Substitutions in a nanobody modelled against Immunity protein 8

The target is Immunity protein 8 of a polymorphic toxin system from Nocardiopsaceae, possibly one domain of it: MSTFVIEKFTPEIHTLIIAPAGVCPDMRERWSYELFCDDRLIFAGSDLGSPSGVTEDEVAAHALLWLTLQPGDTDEEYFADYTPDQRAWCAENAETLSMCLYDENGSDVMDLSPYRVED

The starting nanobody, numbered sequentially like the target, is: QVQLQESGGGLVQAGGSLRLSCAASGGTFRLYDMAWFRQAPGKAREFAAGIEALFGSTDYEDSVKGRFTISRDNAKNTMYLQMNSLKPEDTAVYYCAARRDPNGIIARRPEDYAYWGKGTQVTVSS

Predicted complex (target, then binder):
Amino acid sequence: MSTFVIEKFTPEIHTLIIAPAGVCPDMRERWSYELFCDDRLIFAGSDLGSPSGVTEDEVAAHALLWLTLQPGDTDEEYFADYTPDQRAWCAENAETLSMCLYDENGSDVMDLSPYRVED
Amino acid sequence: QVQLQESGGGLVQAGGSLRLSCAASGGTFRLYDMAWFRQAPGKAREFAAGIEALFGSTDYEDSVKGRFTISRDNAKNTMYLQMNSLKPEDTAVYYCAARRDPNGIIARRPEDYAYWGKGTQVTVSS
Repeated sequence: MSTFVIEKFTPEIHTLIIAPAGVCPDMRERWSYELFCDDRLIFAGSDLGSPSGVTEDEVAAHALLWLTLQPGDTDEEYFADYTPDQRAWCAENAETLSMCLYDENGSDVMDLSPYRVED
Repeated sequence: QVQLQESGGGLVQAGGSLRLSCAASGGTFRLYDMAWFRQAPGKAREFAAGIEALFGSTDYEDSVKGRFTISRDNAKNTMYLQMNSLKPEDTAVYYCAARRDPNGIIARRPEDYAYWGKGTQVTVSS
């Protein structure tokens, strides 16, 4: 389990928690995730997959990419099951929080290691 | 919502090289697995090369391995196909395609891809 605390970009503090959730039938690794805005849980799931050998820091970046999608980034079907709270969070925070996925040159940041909280 | 535009096709002699480009817009490029398919006259559209979103892992159809190289530049929202040692049997319309893939598997079937470019002609003369 790894915890990522993002204090930049938005007024609120966002916390992302990534943990192993078993192995998929196709031998890929499966992960759970939780995204908090301050103390409020916005998203939770346990069906995020990855190839073998991916670090939790990299899984966190991939999870955040999916969680910060906005209308226009992908099909409307993706958003069909969003609650009103999730839609409001997306409208207020998603674009700004996604800034942690890009460096100053606009290149992809492939892991969230800068935001990982150490034990 | 993703729109794809191929470029770089043309006429080339056998043994020559071409570089195809696929520019993407209307979505978050980093989210998508990308692939090149090709369709020779009278044949079905067939997988040539693919590159997955998560790690950039690549996959190639056997007849192009070692000659074709797929790559992507997420900062430019562009995928490339470098084609070397071209043969007359490489003559086809080349299509770029995109799919969402949270699992990191490169799909080889055309029906698994949701977004397509209009194609670019590659003709290899003997």

All structures and effects on binding described here are computed, not measured.

Variant 1. T28H+I105Y changes the binder's CDR1 and CDR3. Thr28 packs against and hydrogen-bonds to target Asp73, while Ile105 rests on target Arg28. The variant underperforms the starting design in silico, so that design remains the incumbent. No reliable pose emerges. Either ring may be too bulky, but their effects cannot be separated.

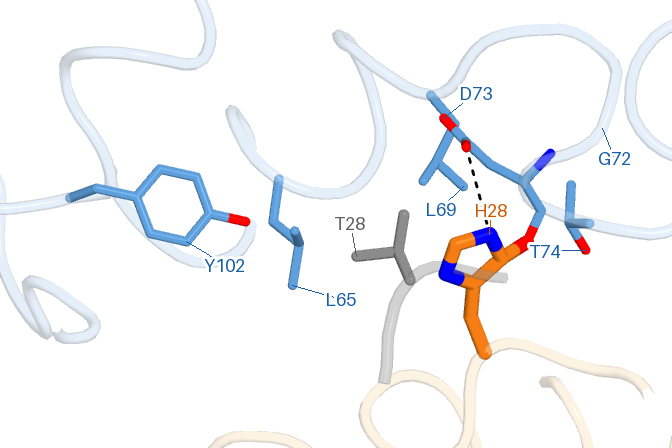
T28H near target Leu69, Asp73 and Thr74, with the old side chain gray, the new one orange and target residues blue. The close-ups each come from a single predicted structure, whose polar contacts are dashed; the description keeps to bonds found in a majority of the models.

Variant 2. Y32F+I105F removes the hydroxyl of CDR1 Tyr32, which hydrogen-bonds to the backbone of target Asp73, and replaces the isoleucine lying against target Arg28. The predicted effect is negative. Placement is too uncertain to read contacts, and either the missing hydroxyl or the added ring could be responsible.

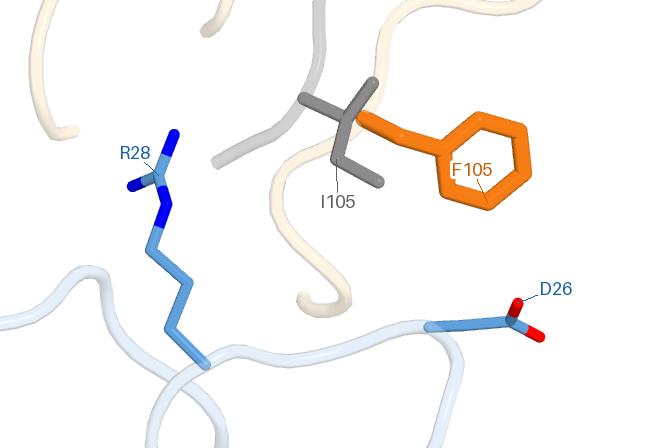
I105F with target Asp26 and Arg28.

Variant 3. R30D reverses a charge in CDR1. Arg30 forms a salt bridge with target Asp108, packs against Leu65 and hydrogen-bonds to the backbone of Leu101 and Val109. The modelled interaction gets much weaker, with no dependable pose. Aspartate probably cannot replace these bonds and would be repelled by Asp108.

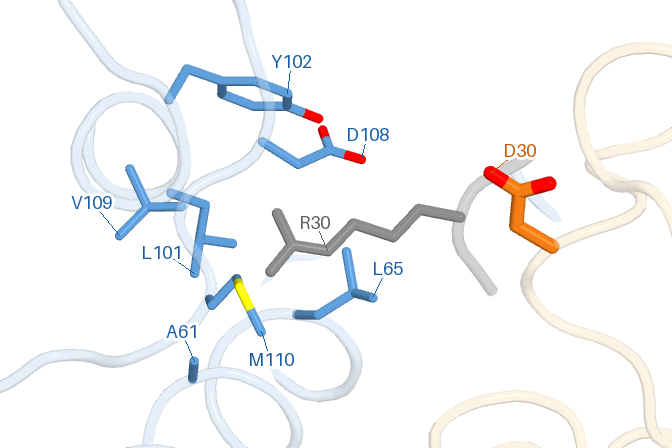
R30D among target Leu65, Leu101, Asp108 and Val109.

Variant 4. I105L exchanges the CDR3 side chain touching target Arg28 for its isomer. The result is a poorer predicted binder, and the starting design is retained. The model cannot place this variant with confidence, so contacts offer no explanation.

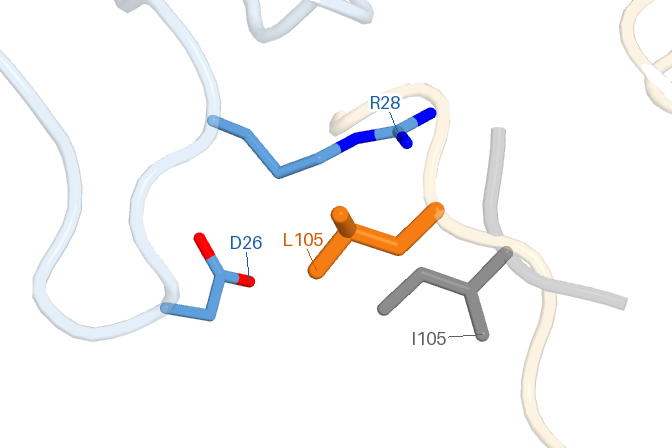
I105L beside target Asp26 and Arg28.

Variant 5. L31I+R100P alters two binder residues that touch target Trp66. Leu31 in CDR1 also contacts Leu69, while Arg100 in CDR3 packs against Tyr78 and hydrogen-bonds to Thr74. The pair is predicted to stabilize the complex, and this variant becomes the incumbent. Ile31 keeps leucine's partners and adds target Leu65 and Thr74. Pro100 only grazes the target, but the backbone of binder Pro102 gains a hydrogen bond to target His62. Better nonpolar packing or a stiffer CDR3 could contribute, though neither substitution is tested alone.

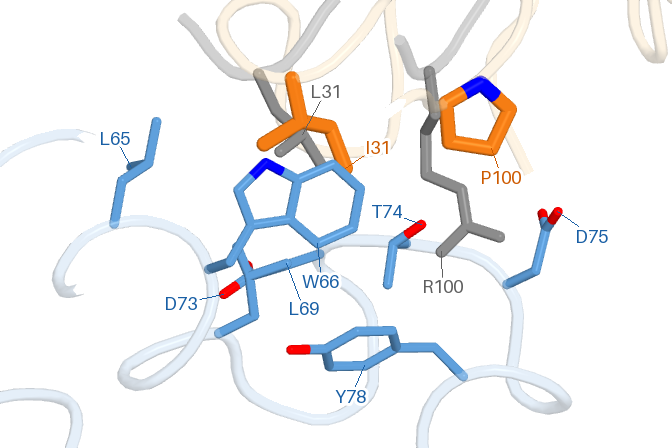
L31I+R100P with target Leu65, Trp66, Leu69, Thr74 and Tyr78.

Variant 6. R30W puts an indole in place of the arginine that lies against target Leu65 and pairs with Asp108. It underperforms the incumbent by a wide margin in silico and yields no trustworthy pose. As with aspartate, loss of the positive charge is a likely cause, perhaps compounded here by rigid bulk.

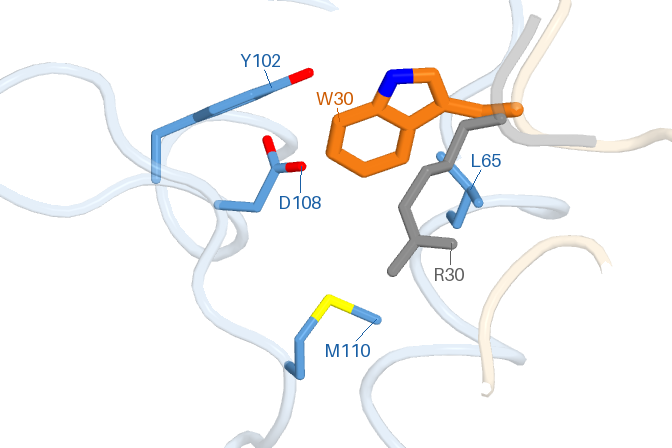
R30W near target Leu65, Tyr102, Asp108 and Met110.

Variant 7. S57T adds a methyl group to a CDR2 serine that just brushes target Pro51. Predicted binding is essentially unchanged, and the incumbent stays. Thr57 does pack against Pro51, but this small contact apparently contributes little.

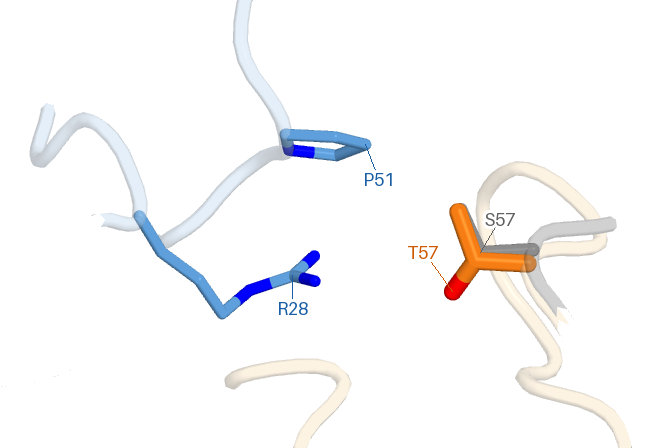
S57T with target Pro51 and Arg28.

Variant 8. R30M+Y32F replaces the binder's salt-bridge partner for target Asp108, along with a tyrosine that now only skims target Asp73 and Thr74. The modelled interaction gets weaker, so neither substitution is kept. Met30 still touches Asp108 but loses the salt bridge and the Leu65 contact, while Phe32 remains marginal. The lost charge is the likelier cause, given the other results at position 30, although this pair does not isolate it.

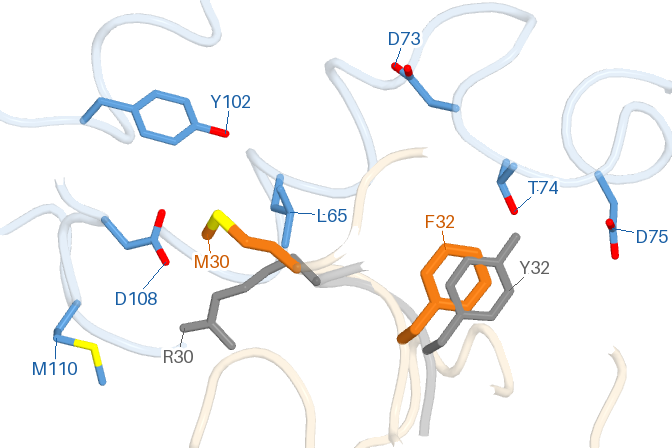
R30M+Y32F with target Leu65, Asp73, Thr74 and Asp108.

Variant 9. L54F enlarges a CDR2 residue that packs against target His62, Leu65 and Met110. The predicted effect is strongly positive, and the variant takes over as incumbent. Phe54 retains these partners and reaches Ala61, probably covering the largely nonpolar helix face more fully. Binder Pro102 also gains a backbone hydrogen bond with target Gly49. These gains appear to outweigh the packing lost between binder Arg30 and target Leu65, and between binder Ile105 and target Arg28.

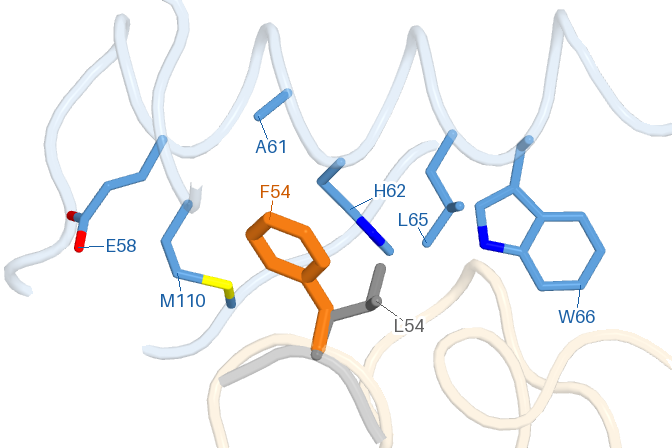
L54F against target Ala61, His62, Leu65 and Met110.

Variant 10. I31F introduces a ring where CDR1 isoleucine sits against target Leu65, Trp66, Leu69 and Thr74. This is predicted to destabilize the complex. Phe31 keeps the leucines and touches Asp73 but loses Trp66 and Thr74. Binder Tyr32 regains its hydrogen bond to the Asp73 backbone, yet the ring seems to fit this patch less well than a compact, branched side chain.

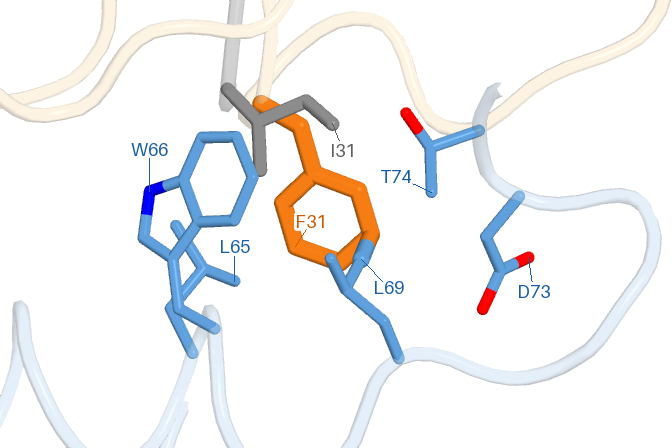
I31F with target Leu65, Trp66, Leu69, Asp73 and Thr74.

Variant 11. I31W places a still larger ring at the same nonpolar patch around target Trp66. The variant is a far poorer predicted binder, and Ile31 stays. Trp31 contacts target Leu65, Trp66 and Leu69 but not Thr74, and binder Gly104 loses its backbone hydrogen bond to target Arg28. The penalty grows with ring size, suggesting that excess bulk shifts the binder's loops.

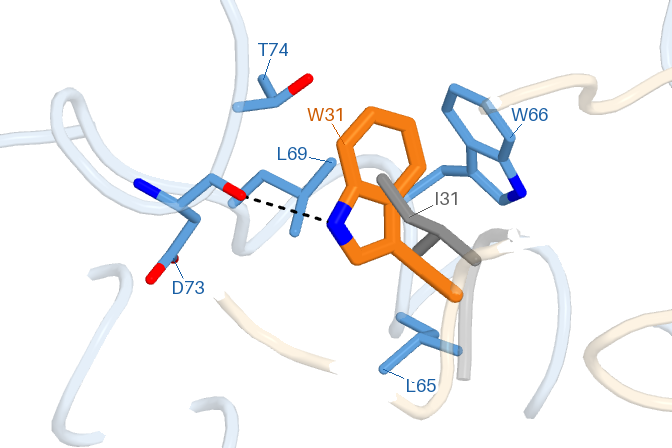
I31W with target Leu65, Trp66, Leu69 and Thr74.

Variant 12. T28N changes the CDR1 threonine that touches target Leu69 and hydrogen-bonds to Asp73 through both backbone and side chain. It outperforms the incumbent in silico and replaces it. Asn28 keeps the backbone bond and the Leu69 contact, and packs against Asp73 without the side-chain bond. Binder Arg30 gains packing on target Leu65 and Tyr102, so better seating of CDR1 may explain the result, although some CDR3 contacts are lost.

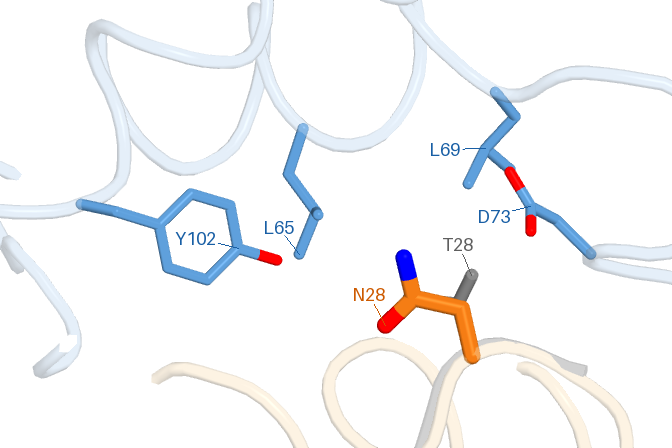
T28N near target Leu69, Asp73 and Tyr102.

Variant 13. D101T removes a negative charge from a CDR3 residue that lightly touches target His62 and Trp66. The modelled interaction gets stronger, and Thr101 is carried forward. It only grazes Trp66, while binder Tyr115 regains packing on target Asp75 and binder Asn103 loses it on target Arg28. These contacts do not clearly explain the gain. Shedding a carboxylate near an acidic target may help.

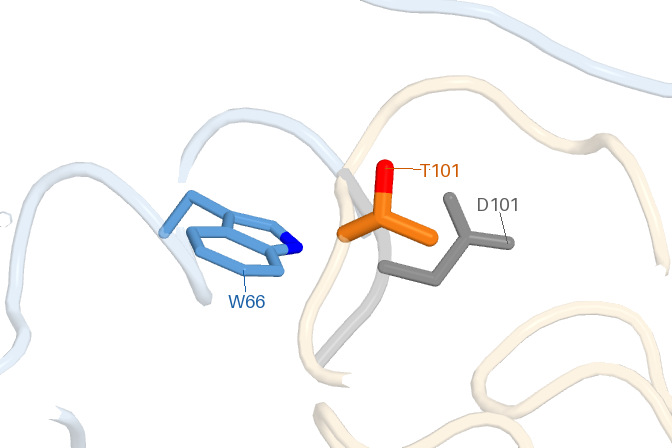
D101T beside target Trp66.

Variant 14. F55L removes the CDR2 ring that spans target Ser50, Pro51, Val54, Glu58 and His62. The substitution is predicted to destabilize the complex severely. Leu55 holds only Val54 and Glu58. Binder Phe54 shifts toward the vacated surface and gives up target Ala61 and Leu65, so the smaller side chain probably compromises the packing of both positions.

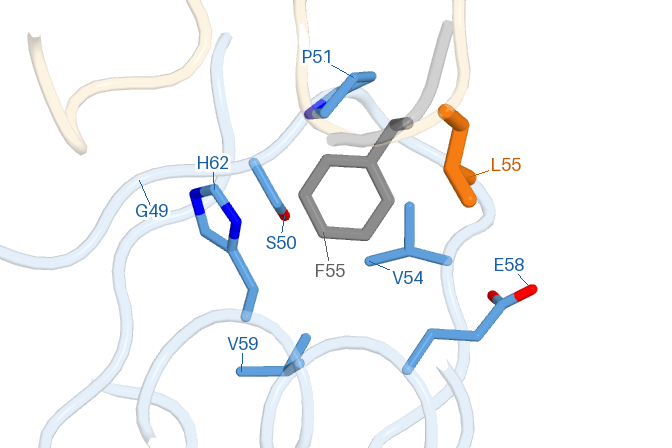
F55L with target Ser50, Pro51, Val54, Glu58 and His62.

Variant 15. F55P puts proline in place of the same phenylalanine, which bridges the target's Pro51 loop and His62 helix. The predicted effect is negative, and Phe55 is retained. Pro55 touches only target Pro51 and Val54. Binder Phe54 again moves, leaving target Ala61, Leu65 and Met110 for Val54, Glu58 and Val59. One ring apparently cannot cover both sites. The contacts do not show why proline costs less than leucine.

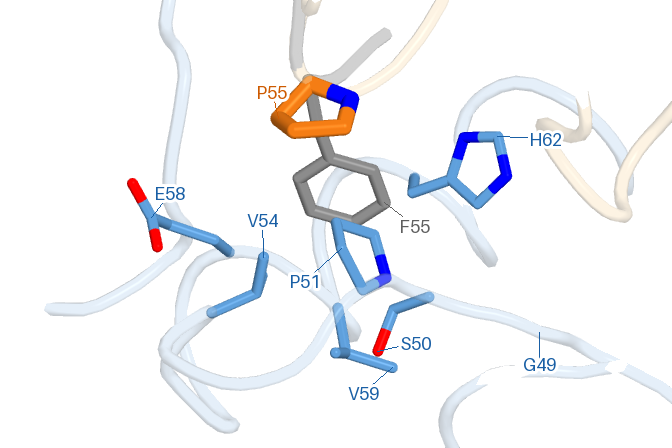
F55P with target Pro51, Val54, Glu58, Val59 and His62.

Variant 16. N28D adds a charge to the CDR1 residue that packs against target Asp73 and bonds to its backbone. The variant underperforms in silico, leaving the incumbent in place. Asp28 keeps both contacts but brings its carboxylate close to that of Asp73, making repulsion a plausible cause. Binder Arg30 also trades its hydrogen bonds to the backbone of target Leu101 and Val109 for one to Tyr102, and framework Asn74 loses its bond to target Asp108.

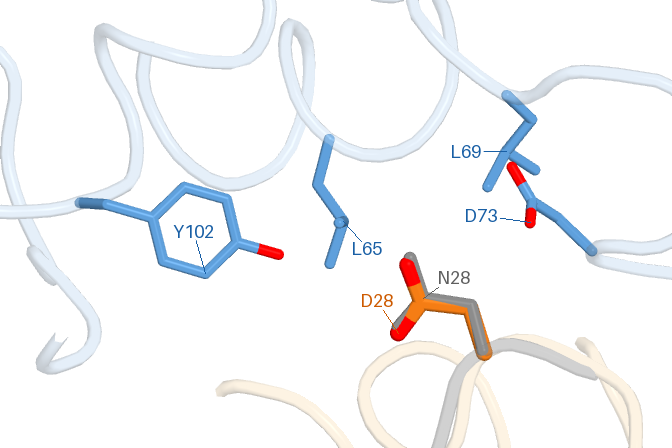
N28D near target Asp73 and Tyr102.

Variant 17. I105L is revisited in the current incumbent, where Ile105 again packs against target Arg28. The predicted effect is neutral, and the substitution is not adopted. Leu105 touches target Asp26 as well as Arg28, without evident benefit. The contrast with variant 4 suggests that an interface better anchored elsewhere tolerates this exchange.

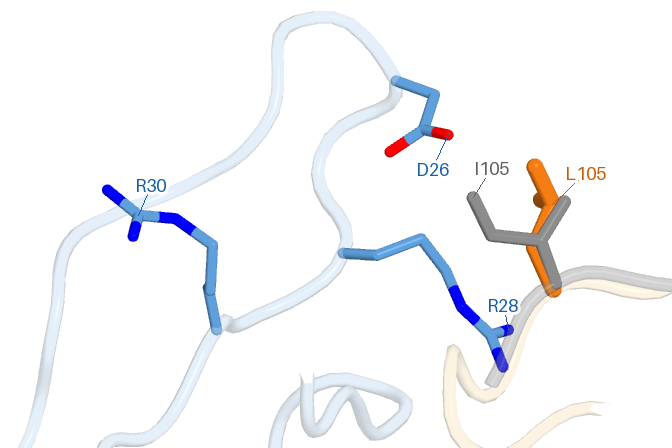
I105L with target Asp26, Arg28 and Arg30.

The best design overall is variant 13, which carries T28N+L31I+L54F+R100P+D101T. It has a confidently modelled interface and is a far better predicted binder than the starting design.

Its sequence is: QVQLQESGGGLVQAGGSLRLSCAASGGNFRIYDMAWFRQAPGKAREFAAGIEAFFGSTDYEDSVKGRFTISRDNAKNTMYLQMNSLKPEDTAVYYCAARPTPNGIIARRPEDYAYWGKGTQVTVSS

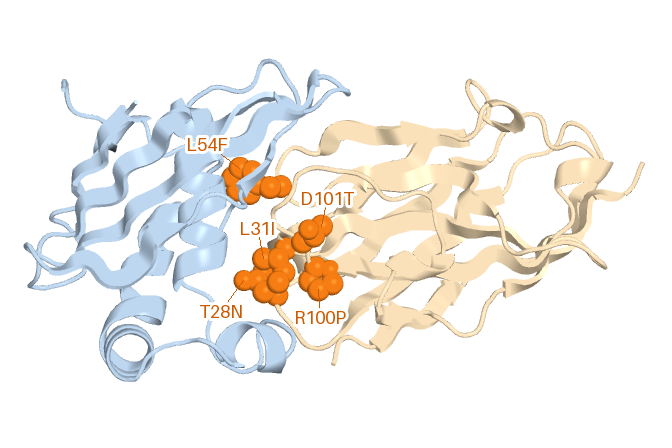
The final complex, with the target pale blue, the binder pale orange and side chains that differ from the start as orange spheres.

Against this target, the predictions favor nonpolar packing along the helix from Glu58 to Trp66, flanked by polar anchors. In CDR2, they favor phenylalanine at both 54 and 55, the first covering target Ala61, His62, Leu65 and Met110, and the second reaching toward Pro51 and Val54. Smaller side chains fare worse at both positions. In CDR1, position 31 suits a compact aliphatic residue such as isoleucine against target Leu65, Trp66 and Leu69, and aromatic rings are best avoided there.

The target's acidic loops shape the remaining CDR1 preferences. Arginine is favored at binder position 30, where it pairs with target Asp108 and bonds to nearby backbone, and every variant lacking it is predicted to bind more weakly. Position 28 favors neutral asparagine beside target Asp73, and a negative charge is disfavored at either position.

In CDR3, the predictions favor threonine over aspartate at 101, while proline at 100 is supported only in combination with Ile31. The backbone of binder Pro102 bonds to target Gly49 and His62, and an aliphatic residue at 105 suffices against target Arg28. Added peripheral contacts at binder positions 57 and 105 bring no predicted gain.